Editing an antibody Fv against a LAGLIDADG homing endonuclease

The antibody covers a largely helical surface on a LAGLIDADG homing endonuclease from Enterobacteriaceae, where aromatic and aliphatic side chains lie among polar ones beside a loop. Nothing here is measured in a laboratory: every structure and every outcome is a computed prediction.

Target: MDTDFWKDFFDCFLNSWLPGIVTFALGILYSSIVEKRKLRQKLKNDLLEIFIPVFNSGNKITFEIAENTYKKMNGTFNTYQRIYPGIFKREAEKRLSELLTEGFIIKGNINKKFFEPDDIEKLIKAL

Starting Fv: VH: EVQLVESGGGLVQPGGSLRLSCAASGYSIFTYFMHWVRQAPGKGLEWVGYNLALDGKTNYNEKFKGRFTISSDKSKNTAYLQMNSLRAEDTAVYYCSRSDPPYILTYWGQGTLVTVSS VL: DIQMTQSPSSLSASVGDRVTITCRASQAIDYALAWYQQKPGKAPKLLIYSAKHLKTGVPSRFSGSGSGTDFTLTISSLQPEDFATYYCQEFYSKPPTFGQGTKVEIK

Numbering is sequential along each chain. The heavy chain meets target helix residues including Y70, N74, N78, Q81 and S97, while the light chain covers target F63, E67 and the loop around K107. Each round edits the parent, the best design so far.

1. What happens with heavy-chain F30Y/Y32S/P102L and light-chain H53W? The set is predicted to be strongly deleterious. In the parent, heavy-chain F30 and Y32 rest against target Q81 and N74, and light-chain H53 against target F63. The variant cannot be placed reliably, so its contacts are unknown and no single edit takes the blame.

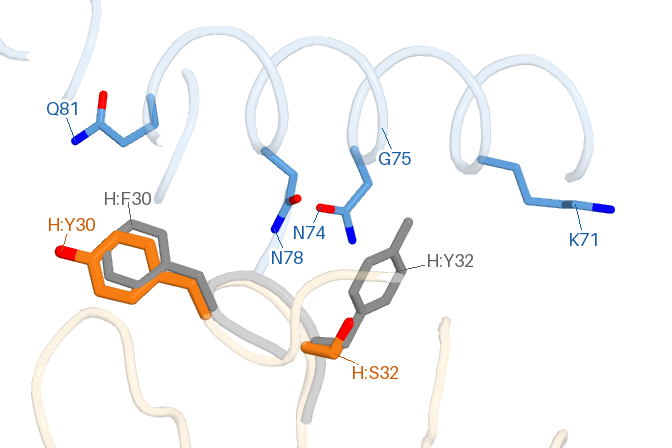
Heavy-chain F30Y/Y32S is laid onto the parent's pose near target N74, N78 and Q81, with old side chains gray, new ones orange and target residues blue. Throughout, dashed lines are the polar contacts of just the one model drawn; only those that persist from model to model count as bonds in the text.

2. How about heavy-chain L54Y/P102L with light-chain Y31H/S50N? Predicted affinity is lower, and the pose is uncertain. The parent's light-chain S50 lies against target F63 and hydrogen-bonds to the backbone of target G108, while heavy-chain L54 meets target S97. Larger side chains may fit poorly at either spot.

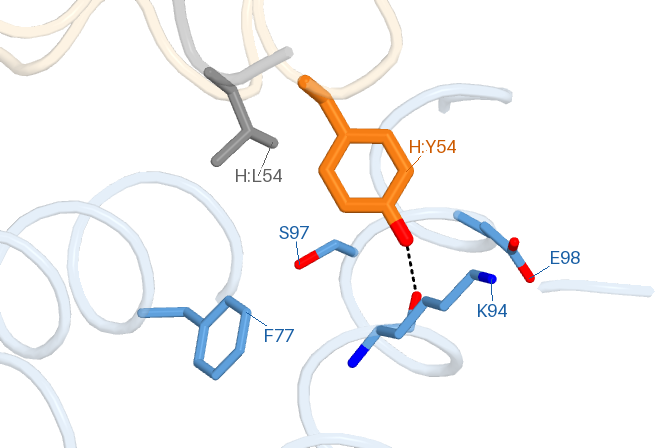
Heavy-chain L54Y is shown with target F77, K94, S97 and E98.

3. What do heavy-chain Y32R/F33Y/L52E and light-chain Y31D do? Together they underperform badly in silico, with no dependable pose. Charges replace heavy-chain Y32 at target N74, heavy-chain L52 near target T101 and light-chain Y31 at target G108. Partly burying a charge without a partner is costly, which could explain the loss.

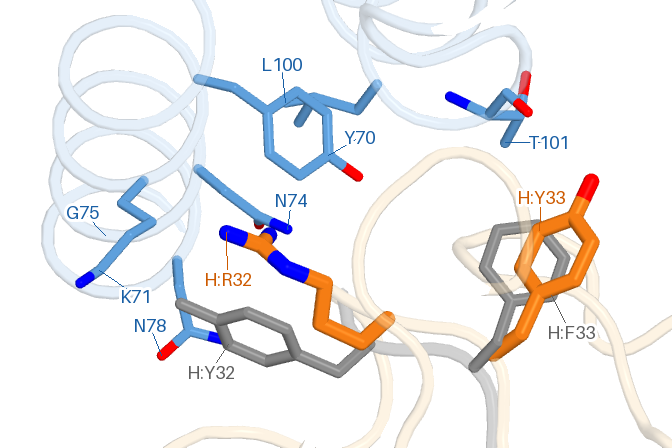
Heavy-chain Y32R/F33Y is overlaid on the parent's pose beside target N74, L100 and T101.

4. And heavy-chain Y32R/L54Q with light-chain S50D/Y92S? This combination is predicted to be very harmful. All four original residues touch the target, including light-chain Y92 against target K107. Serine would offer that lysine much less surface, though no trustworthy structure of the variant is available to confirm it.

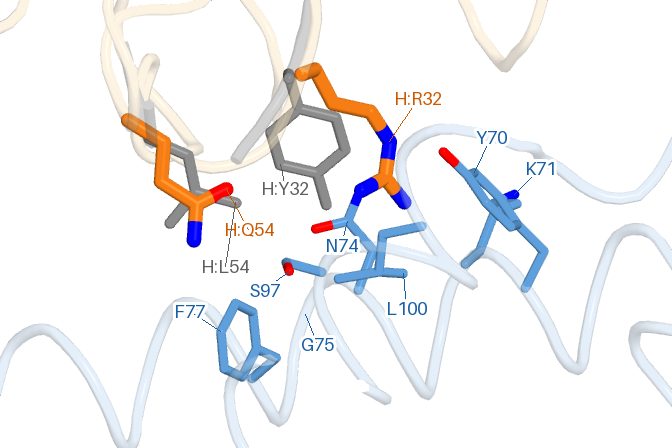
Heavy-chain Y32R/L54Q is overlaid on the parent's pose near target N74, F77 and S97.

5. What does heavy-chain T106D do alone? Predicted affinity is much lower, and the antibody has no clear placement. The original threonine makes no lasting contact with the target, so the contacts do not explain this result.

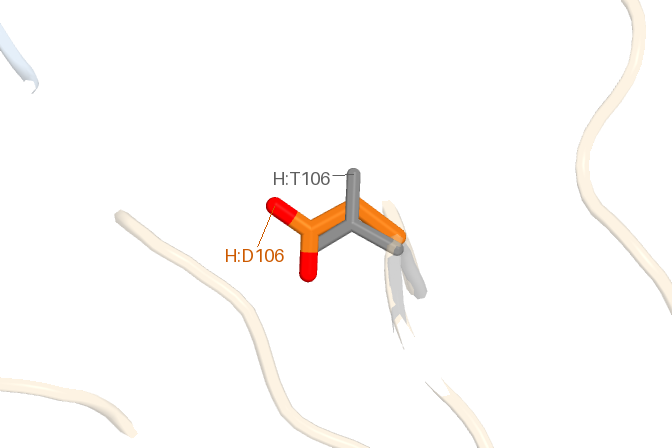
Heavy-chain T106D is laid onto the parent's pose, with no target residue close enough to draw.

6. How do heavy-chain Y32H/F33H/D100K and light-chain H53W fare? They are predicted to be highly deleterious, leaving the pose unresolved. The parent's heavy-chain Y32, F33 and D100 lie against target N74, T101 and Y70, respectively. Smaller, more polar rings and a reversed charge may disturb that patch, but their effects cannot be separated from the light-chain edit.

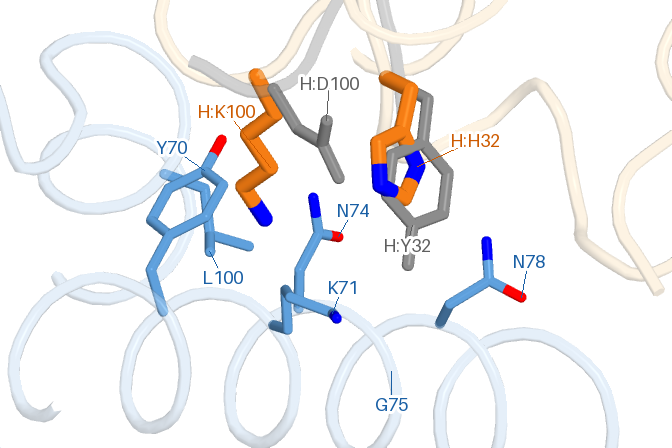
Heavy-chain Y32H/D100K is superimposed on the parent's pose by target Y70, K71 and N74.

7. What follows from heavy-chain S28G/F30P/L52Q with light-chain F91Y? The variant greatly underperforms in silico and cannot be positioned with confidence. Proline removes the heavy-chain ring that meets target Q81 and constrains the backbone. The light-chain edit adds a hydroxyl to a ring that sits against target I105 and G108. Either could contribute.

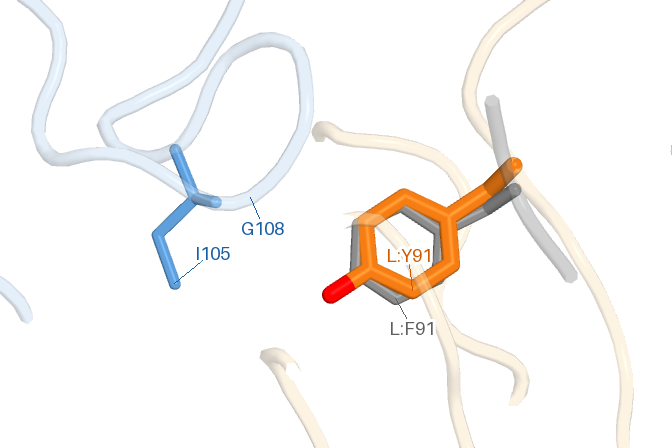
Light-chain F91Y appears with target I105 and G108.

8. What of heavy-chain S28W/T31E/Y32I and light-chain Y31S? Predicted affinity falls sharply, and no reliable pose emerges. The parent's heavy-chain S28 and T31 both hydrogen-bond to target N78, and the threonine also bonds to target N74. Bulkier replacements might crowd this close polar network.

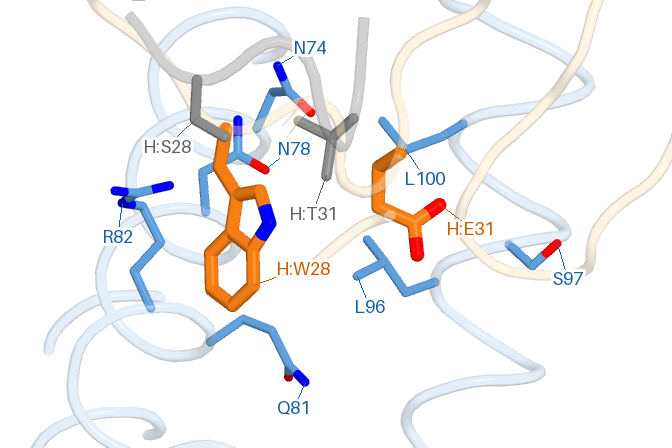
Heavy-chain S28W/T31E is drawn with target N74, N78, Q81 and R82.

9. What does heavy-chain Y32R do by itself? It is predicted to be severely harmful. Tyrosine offers target N74 a flat ring, which a flexible, charged arginine may be unable to replace, although its placement is uncertain. This edit alone could have been enough to cause the losses in rounds 3 and 4.

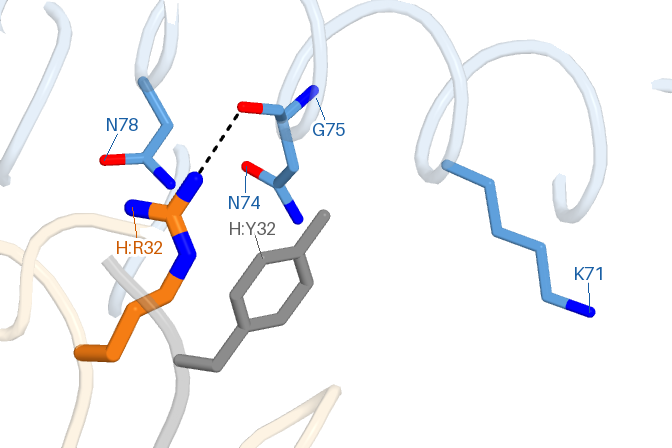
Heavy-chain Y32R is shown near target K71, N74, G75 and N78.

10. And heavy-chain S28G by itself? It is predicted to be strongly beneficial, and the variant replaces the starting design as the parent. Serine's backbone hydrogen bond to target N78 fades to a glancing contact. Elsewhere, however, heavy-chain T31 gains packing against target L100, heavy-chain L52 meets target S97, and heavy-chain K57 hydrogen-bonds to that same serine. Glycine's backbone freedom may let the heavy chain settle more closely. In round 7, the accompanying edits apparently mask this benefit.

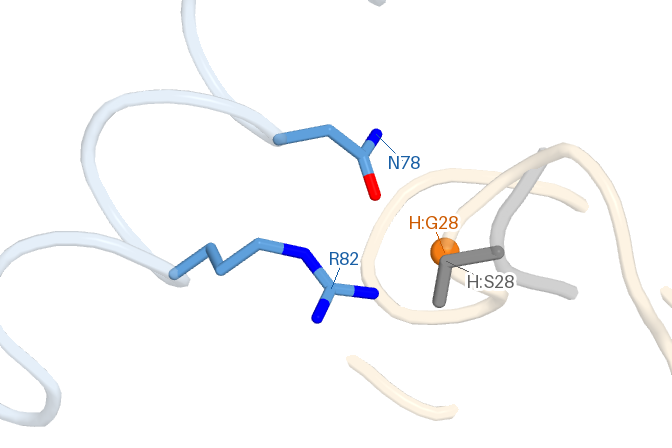
Heavy-chain S28G is shown beside target N78 and R82.

11. What comes of heavy-chain F30W/T106D with light-chain Y92L/P95T? The set outperforms the parent in silico, and all four edits carry forward. Heavy-chain F30 touches target Q81 and F88, whereas tryptophan also reaches target F77, E93 and L96 and adds a backbone hydrogen bond to target N78. Light-chain L92 keeps the contact with target K107, while heavy-chain D106 and light-chain T95 make no steady contact. The larger ring is a plausible source of the gain, though this round does not isolate it. Notice that heavy-chain T106D, predicted to be harmful in round 5, is accommodated in this setting.

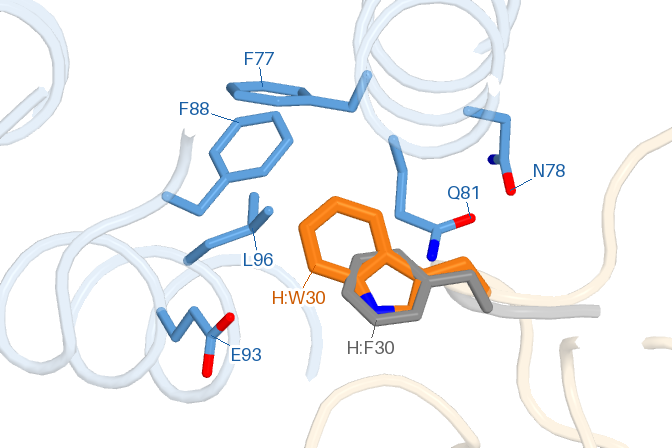
Heavy-chain F30W is drawn among target F77, N78, Q81, F88, E93 and L96.

12. How does heavy-chain W30T compare? Its predicted affinity is far lower than the parent's, and its pose is undetermined. A short, branched threonine probably cannot span target F77, F88 and L96 as the indole ring does.

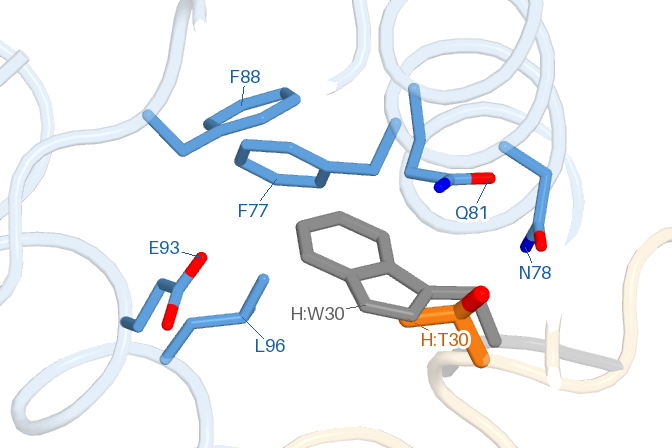
Heavy-chain W30T is laid onto the parent's pose near target F77, Q81, F88 and L96.

13. What about heavy-chain W30A? This too is predicted to be strongly deleterious. Alanine holds no consistent target contact, the antibody shifts, and heavy-chain K57 loses its hydrogen bond to target S97. The tryptophan, which stays, therefore seems to steady the interface beyond its own neighbours.

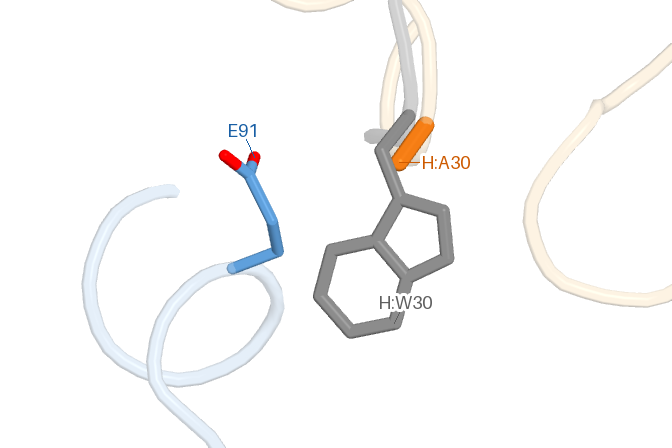
Heavy-chain W30A is shown with target E91, the parent laid onto the variant's pose.

14. What is the effect of light-chain H53Y? It underperforms by a wide margin in silico, with no credible pose. Histidine lies against target F63, and the longer tyrosine may not fit there. Rounds 1 and 6, which place tryptophan here among other edits, are consistent with a size limit.

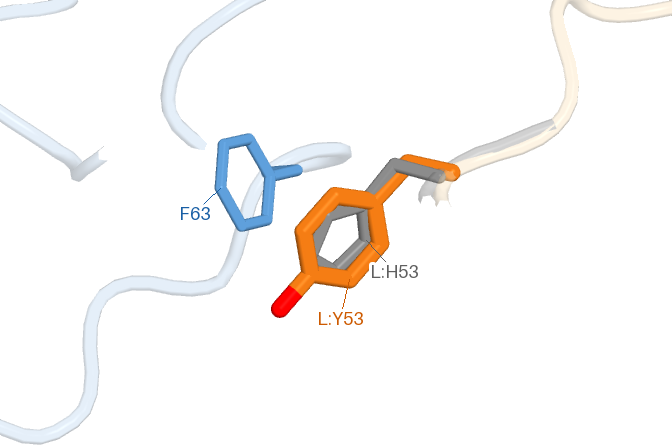
Light-chain H53Y is overlaid on the parent's pose beside target F63.

15. How does heavy-chain I29V/T31S/Y32F/L54N turn out? It is predicted to be very harmful, so the parent stands. Three edits trim just a methyl or hydroxyl from the loop facing target N74 and N78. The fourth puts a polar amide where leucine rests against target E93, L96 and S97. Lost packing is plausible, but the pose is unreliable and the cause remains open.

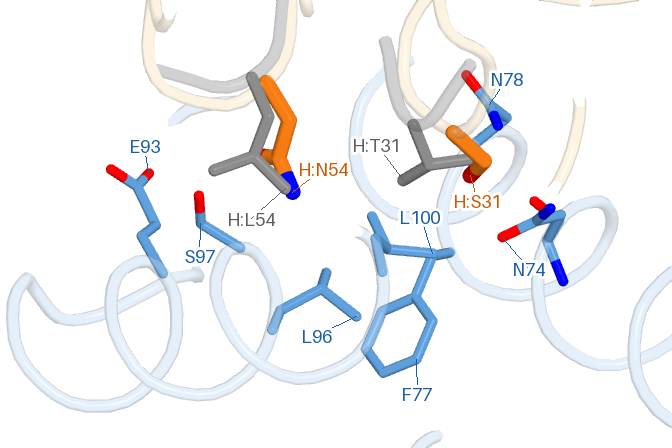
Heavy-chain T31S/L54N is superimposed on the parent's pose near target N74, N78, L96 and S97.

The best design is the one from round 11, carrying heavy-chain S28G/F30W/T106D and light-chain Y92L/P95T. It far outperforms the start in silico, and its interface is modelled with confidence.

Final Fv: VH: EVQLVESGGGLVQPGGSLRLSCAASGYGIWTYFMHWVRQAPGKGLEWVGYNLALDGKTNYNEKFKGRFTISSDKSKNTAYLQMNSLRAEDTAVYYCSRSDPPYILDYWGQGTLVTVSS VL: DIQMTQSPSSLSASVGDRVTITCRASQAIDYALAWYQQKPGKAPKLLIYSAKHLKTGVPSRFSGSGSGTDFTLTISSLQPEDFATYYCQEFLSKTPTFGQGTKVEIK

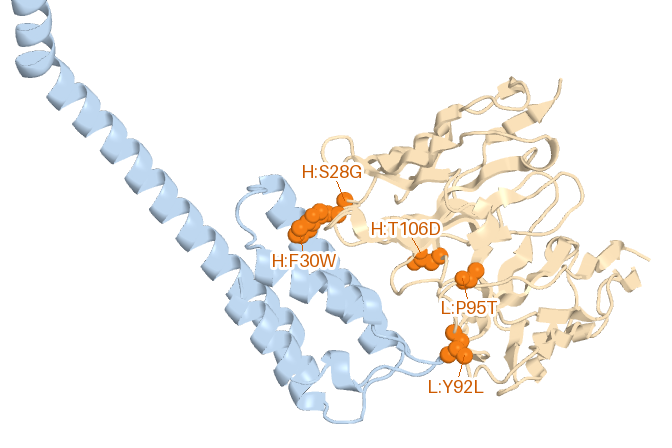
The whole final complex shows the target in pale blue and the binder in pale orange, with side chains that differ from the start as orange spheres.

So what does this target want from a binder? The predictions favor glycine at heavy-chain position 28 and tryptophan at heavy-chain position 30, whose broad ring covers target F77, F88 and L96. Beside them, the best design keeps heavy-chain T31 as a small hydrogen-bonding partner for target N74 and N78, with the ring of heavy-chain Y32 against target N74. Hydrophobic heavy-chain F33, L52 and L54 cover the target stretch from E93 to T101, while heavy-chain D55 and K57 hydrogen-bond to target S97.

At the other end, the predictions favor keeping compact light-chain S50 and H53 against target F63. Light-chain Y49 hydrogen-bonds to target E67, and light-chain Y31, F91 and L92 supply rings and nonpolar surface to the target loop from I105 to G108. Most of these preferences rest on modelled contacts or grouped edits, so they are tentative. The clearest things to avoid are a small side chain at heavy-chain position 30, arginine at heavy-chain position 32 and tyrosine at light-chain position 53.